Biochemist: The target is the bacterial 23S rRNA-specific endonuclease VapC20: MKAFTDTSAWIALVDANDINHPLASHLWKLLISHGWSIFTTNYVLVETIAILQRRYGMSVVATFLQGLAPVQIGWISQELHTRGLNRFLHEHRRRLSLVDCTSFEFMLHEGIDFAYAFDDHFREFGFQLIREHNIHANTPPSSGGGL

The starting minibinder is: EEEEEEEEEEEEEEEEALAKWLKDMKPALAAFVKIVKQLLAEVEEVKSSEDEEDEEEKEEAIESILQQISVIYNFNKSMFGDAFEKMLRLLLKQ

Predicted structure:
């Protein structure tokens, strides 16, 4: 199973002061123990790094980057950028970022249905937010899994 | 019988996924220790600074460094879960 990680989830994981930190940490442990593949994009990383650098500085940024070793980083192509930009301009909403729009286009292109995020835009645009019930429901059938 | 075998197989698969993750993340834990050691050395440099004029600036610099260490520690705890402290102790004894 594949999960796309948004800036809101990276920040919640890194920053213990984030209101979503307890839930983010819990869901992360479940994703890892259930063998989910974790994706993000270079655009999400640019946004996340800028926030972390401003809040805490370069040591926190370096630590965050070290934590990405097993994460699959999608590089936004010119095609995905253009699709994301077109969606961004069409939606014309101050709170919907270009990063969000390119994330949606990346997820569609890669066939990723689940967003690890605390930004409701992902649900609004037809993706499922990672929550405990999604992780358990999408684990391969175990003992008693059949009828 | 069959149900018990399937539960046991599922638990083994979860243990293998977690073990693989922790093995892949071991270099990140080593990097965490190195970064924390560097930050602690910066604290010592601030304390021994010949800048006589502003003890308040020294204190603020130290607090900022300690905040960075706290954030880094909590992030690694989130990433590694309950195994974090055990792995950290083993790494620090090397």
């Amino acid at each position: 199973m594949k999960a796309f990680t948004d800036t809101s989830a990276w920040i919640a994981l890194v920053d213990a002061n984030d209101i979503n930190h307890p839930l983010a940490s819990h869901l992360w442990k479940l994703l890892i123990s259930h063998g989910w593949s974790i994706f993000t994009t270079n655009y999400v990383l640019v946004e996340t790094i800028a926030i972390l650098q401003r809040r805490y500085g370069m040591s926190v940024v370096a630590t965050f980057l070290q934590g990405l070793a097993p994460v699959q980083i999608g590089w936004i192509s010119q095609e995905l950028h253009t699709r994301g930009l077109n969606r961004f301009l069409h939606e014309h909403r101050r709170r919907l970022s270009l990063v969000d729009c390119t994330s949606f286009e990346f997820m569609l292109h890669e066939g990723i249905d689940f967003a690890y995020a605390f930004d409701d835009h992902f649900r609004e645009f037809g993706f499922q937010l990672i929550r405990e019930h999604n992780i358990h429901a999408n684990t391969p059938p175990s003992s008693g899994g059949g009828l | 019988e069959e149900e018990e075998e399937e539960e046991e197989e599922e638990e083994e698969e979860e243990e293998e996924a977690l073990a693989k993750w922790l093995k892949d993340m071991k270099p990140a834990l080593a990097a965490f220790v190195k970064i924390v050691k560097q930050l602690l050395a910066e604290v010592e440099e601030v304390k021994s600074s010949e800048d006589e004029e502003d003890e308040e600036e020294k204190e603020e610099a130290i607090e900022s460094i300690l905040q960075q260490i706290s954030v880094i520690y909590n992030f690694n705890k989130s990433m590694f879960g309950d195994a974090f402290e055990k792995m950290l102790r083993l790494l620090l004894k090397q």

Structural biologist: All structures and outcomes here are computed, not measured in experiments.

Biochemist: What do E7→D and A17→R do in the binder's first helix? E7 has no steady partner, and A17 grazes target I32, S33 and G35.

Structural biologist: Predicted affinity is essentially unchanged, so the starting design remains the baseline. Neither new side chain settles against the target.

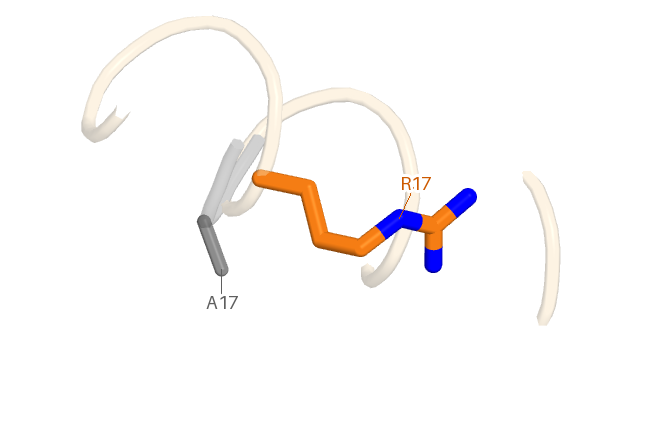
A17→R, with the old binder laid onto the new pose and no target residue near enough to draw; close-ups show old side chains in gray, new ones in orange and target residues in blue. Dashes in these pictures mark polar contacts in a single prediction; some don't hold up in repeat predictions, and the text doesn't count them.

Biochemist: What about Q68→F with G81→W? Q68, in helix 2, brushes target Y56, S59 and V60, while G81, in a loop, skims target K29.

Structural biologist: That is a large predicted loss, with no reliable placement of the binder. The rings may crowd the interface, or the loop may need glycine's flexibility.

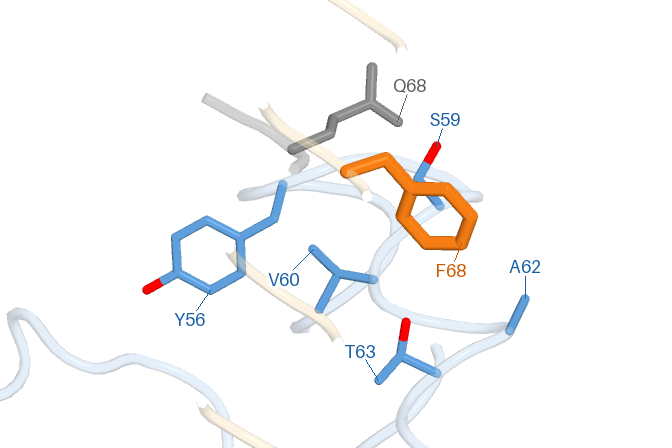
Q68→F with target Y56, S59, V60, A62 and T63.

Biochemist: And E14→L with I72→Q? E14, in helix 1, lightly touches target S33 and H34; I72, in helix 2, rests on target S59, V60 and T63.

Structural biologist: The modelled interface deteriorates sharply, leaving the binding position uncertain. Glutamine may fit poorly there, but either change could be responsible.

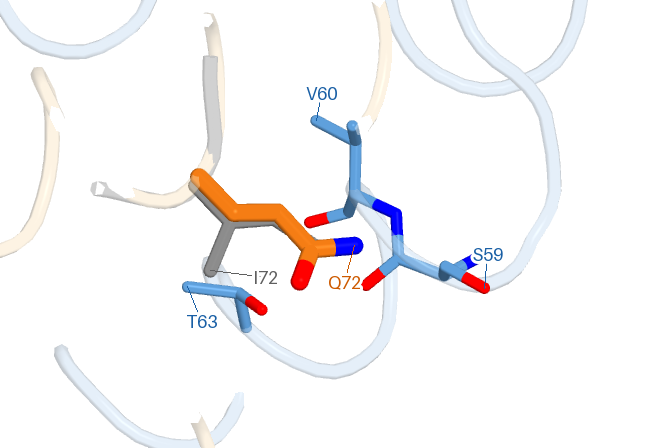
I72→Q with target S59, V60 and T63.

Biochemist: What happens with L39→N alone? This helix 1 leucine lies against target S59.

Structural biologist: Predicted affinity decreases steeply, and no dependable pose emerges. That one contact hardly explains it; leucine may also hold the binder's helices together, a job polar asparagine does poorly.

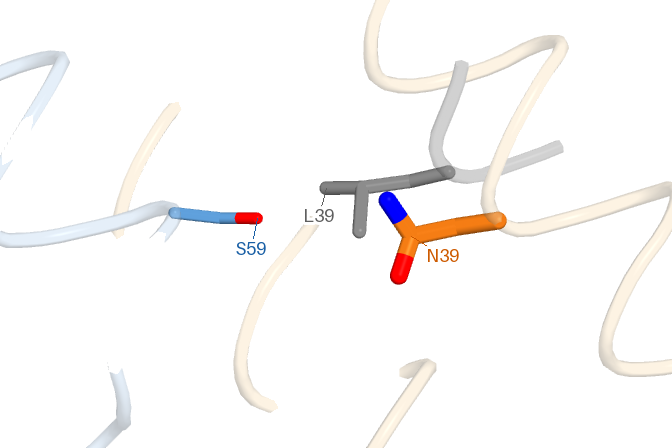
L39→N with target S59.

Biochemist: And E6→D? Early in helix 1, E6 touches target S142 and S143 and hydrogen-bonds to the backbone of S143 and G144.

Structural biologist: The prediction is level, and the baseline stays. The shorter aspartate keeps none of those contacts steadily, suggesting that the target's probably flexible tail contributes little.

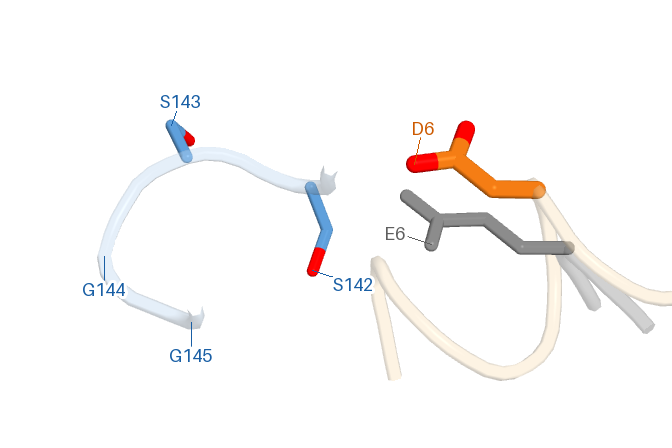
E6→D with target S142, S143, G144 and G145.

Biochemist: How does the candidate with E14→Q and Q67→Y fare? E14 grazes target S33 and H34, and Q67, in helix 2, leans on target Y56.

Structural biologist: It ties with the baseline in the prediction and is set aside. Q14 packs against both neighbours and hydrogen-bonds to H34, while Y67 still meets Y56. Binder I72 loses target S59 and binder E6 loses S142, perhaps offsetting any benefit.

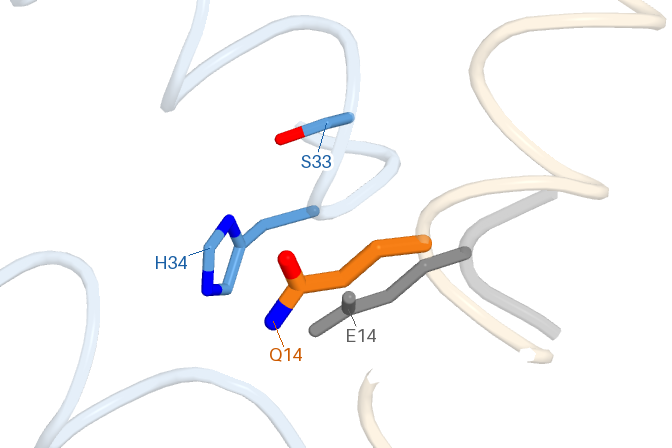
E14→Q with target S33 and H34.

Biochemist: What of E14→Y with I72→L? Again, E14 skims target S33 and H34, and I72 sits on target S59, V60 and T63.

Structural biologist: The pair is expected to hurt badly, and the binder finds no convincing position. Leucine is as hydrophobic as isoleucine, so its different branching may matter, or the trouble may be tyrosine at 14.

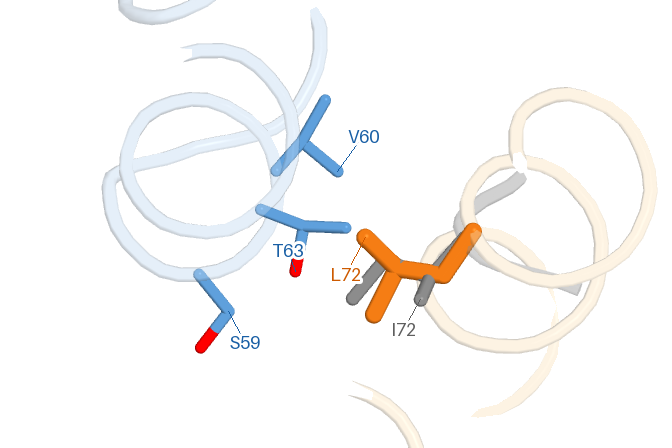
I72→L with target S59, V60 and T63.

Biochemist: And A28→N with S78→Q? A28, in helix 1, contacts target Q66; S78, in helix 2, hydrogen-bonds to target S25.

Structural biologist: This candidate comes out far behind in the prediction, without a trustworthy pose. Both changes enlarge small contact residues, so crowding at either site is plausible.

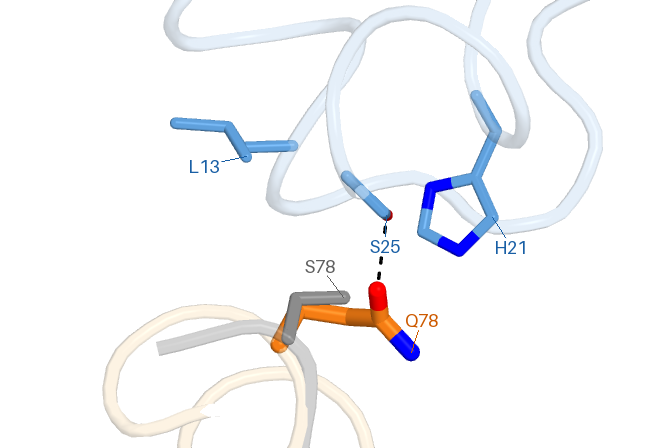
S78→Q with target L13, H21 and S25.

Biochemist: What does W21→F do? This helix 1 tryptophan nestles against target W28, I32 and P70.

Structural biologist: Predicted affinity increases greatly, making this the new baseline. Phenylalanine keeps the same partners, so the contacts alone don't explain the gain. Its smaller, wholly nonpolar ring may seat better on this hydrophobic patch.

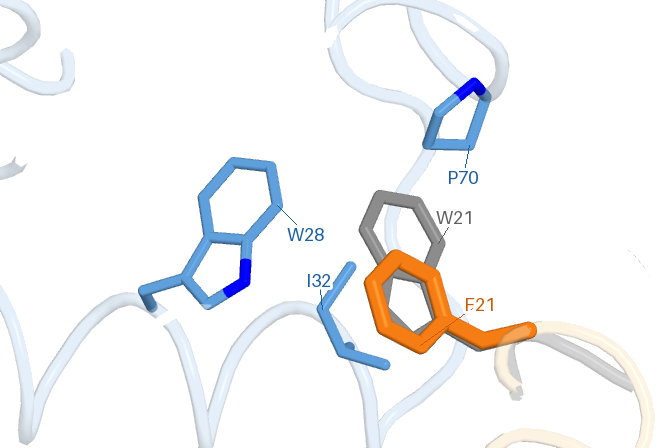
W21→F with target W28, I32 and P70.

Biochemist: Building on F21, what about E13→R and M79→L? E13, in helix 1, grazes target S33, and M79, in helix 2, contacts target L13, W28 and G67.

Structural biologist: The modelled interface improves, and both changes carry forward. R13 still only brushes S33. L79 loses L13 and G67 but packs against W28, hydrogen-bonding to it through the binder's backbone. Closer seating there could help, as could the charge reversal at 13; the two can't be separated.

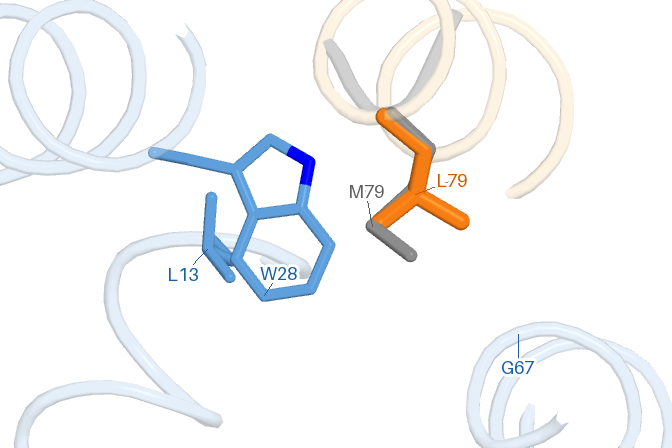
M79→L with target L13, W28 and G67.

Biochemist: And A31→F with Q67→N? A31, in helix 1, touches target Q66, while Q67 rests on target Y56.

Structural biologist: Together they give a clear predicted gain and join the baseline. F31 spreads across target A62, T63 and Q66, N67 retreats to a glancing contact with Y56, and binder I35 now reaches target S59. The ring's broader coverage is a plausible reason, though neither change appears alone.

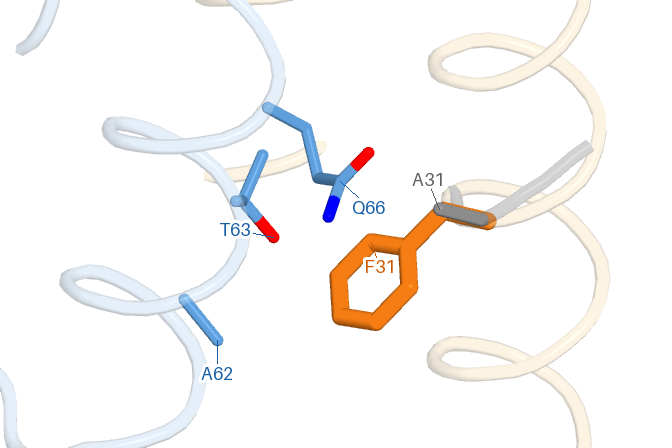
A31→F with target A62, T63 and Q66.

Biochemist: What about I72→S, where isoleucine covers target S59, V60 and T63?

Structural biologist: Predicted affinity holds steady, so I72 stays. Serine touches and hydrogen-bonds to T63, binder Q68 hydrogen-bonds to target S59, and binder V71 reaches target V14. These may compensate for the lost packing. On this baseline, position 72 need not be hydrophobic.

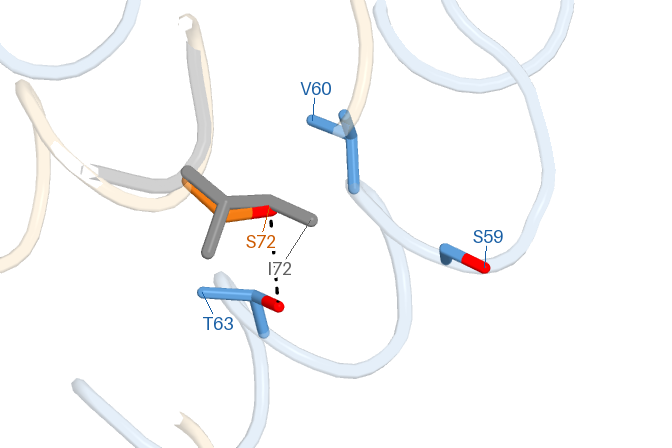
I72→S with target S59, V60 and T63.

Biochemist: And I35→L with E85→D? I35, in helix 1, meets target S59; E85, in helix 3, has no lasting target contact.

Structural biologist: The prediction hardly moves, and neither is kept. L35 retains S59, and D85 stays clear of the target. Binder Q68 gains a hydrogen bond to S59, while F31 loses target T63 and I72 loses S59, possibly an even trade.

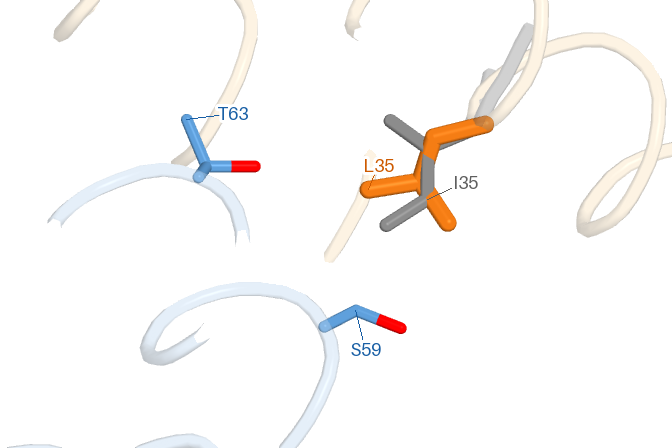
I35→L with target S59 and T63.

Biochemist: What does F75→Y do? This helix 2 ring sits among target L13, V14, T63 and F64.

Structural biologist: It is expected neither to help nor to hurt, so F75 remains. Tyrosine keeps the same partners, suggesting that the ring does the work and the hydroxyl is simply tolerated.

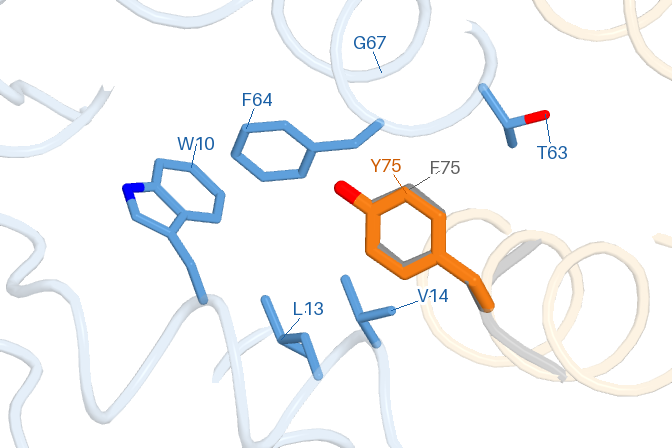
F75→Y with target W10, L13, V14, T63, F64 and G67.

Biochemist: And F75→Y together with S78→A? F75 occupies that same patch, and S78 now hydrogen-bonds to target H21 and S25.

Structural biologist: They come out even with the baseline in the prediction and are dropped. Y75 packs as before, while A78 only skims target L13, H21, S25, W28 and K29. Serine's hydrogen bonds seem dispensable; being small may matter more.

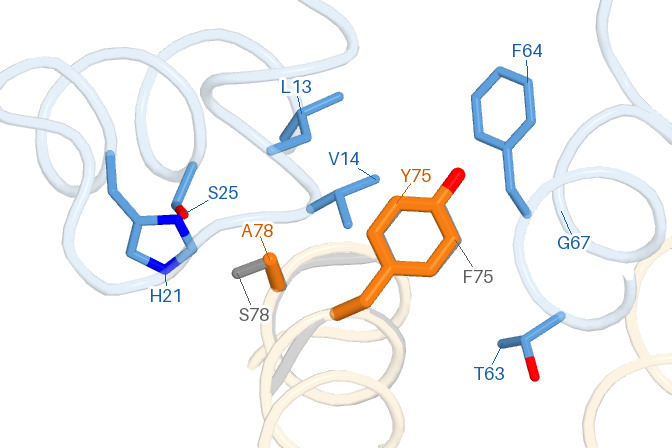
F75→Y and S78→A with target L13, V14, H21, S25, T63, F64 and G67.

Biochemist: How about L18→D, in helix 1, where leucine just brushes target I32?

Structural biologist: There is no appreciable predicted gain or loss, so L18 stays. Aspartate touches and hydrogen-bonds to target S33, and binder Q68 bonds to target S59. Such bonds, if exposed, may merely replace ones to water.

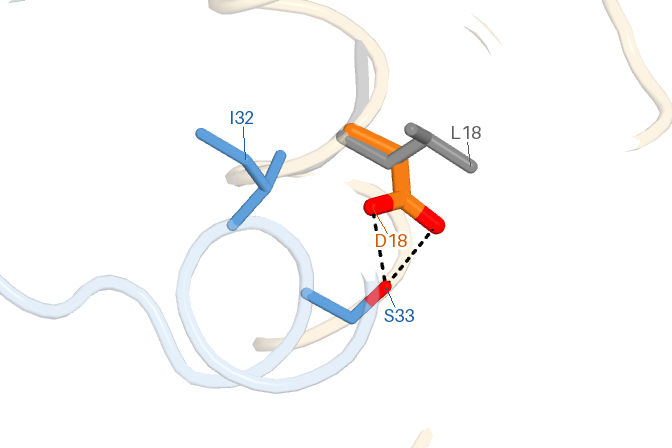
L18→D with target I32 and S33.

Biochemist: And E14→Q alone? In this baseline, E14 lies against target S33 and hydrogen-bonds to H34.

Structural biologist: Predicted affinity is about the same, and E14 is retained. Glutamine keeps S33 but loses the bond to H34, so neither that bond nor the charge appears essential.

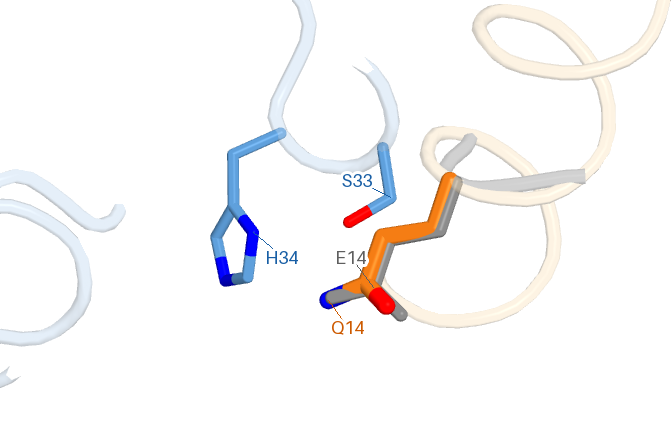
E14→Q with target S33 and H34.

Biochemist: Which design is best overall?

Structural biologist: The one carrying W21→F, E13→R, M79→L, A31→F and Q67→N. It comes out far ahead of the start in the prediction, with a confidently modelled interface: EEEEEEEEEEEEREEEALAKFLKDMKPALAFFVKIVKQLLAEVEEVKSSEDEEDEEEKEEAIESILNQISVIYNFNKSLFGDAFEKMLRLLLKQ

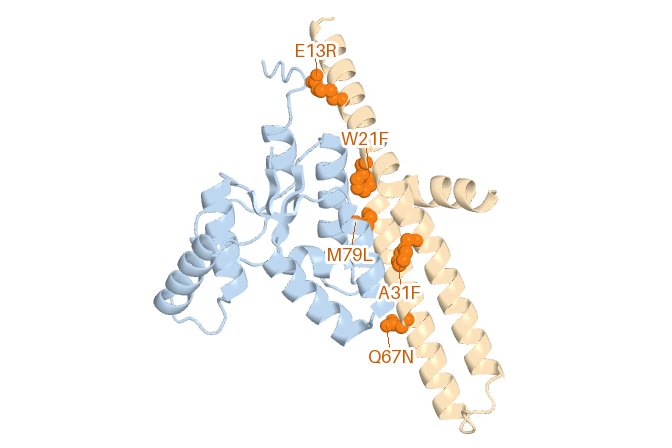
The final complex, with the target in pale blue, the binder in pale orange and side chains that differ from the start as orange spheres.

Biochemist: So what does this target want from a binder?

Structural biologist: The predictions favor well-fitted nonpolar side chains along two binder helices. The clearest preference is phenylalanine over tryptophan at 21, against target W28, I32 and P70. Phenylalanine or tyrosine at 75 covers target L13, V14, T63 and F64. F31 over target A62, T63 and Q66, and L79 against target W28, are also favored, though each arrives with a second change. Binder M25 on target G67 and P70, and V71 on target Y56 and V60, add packing but are never varied.

Near target S59, the predictions favor keeping leucine at 39, and accept isoleucine or leucine at 35 and isoleucine or serine at 72. Small residues look safest at 28 and 78. Extra peripheral hydrogen bonds bring little predicted benefit.

Asparagine at 39 is the clearest thing to avoid. On evidence from paired changes only, be wary also of aromatics at 68 and 81, glutamine or leucine at 72, leucine or tyrosine at 14, asparagine at 28 and glutamine at 78.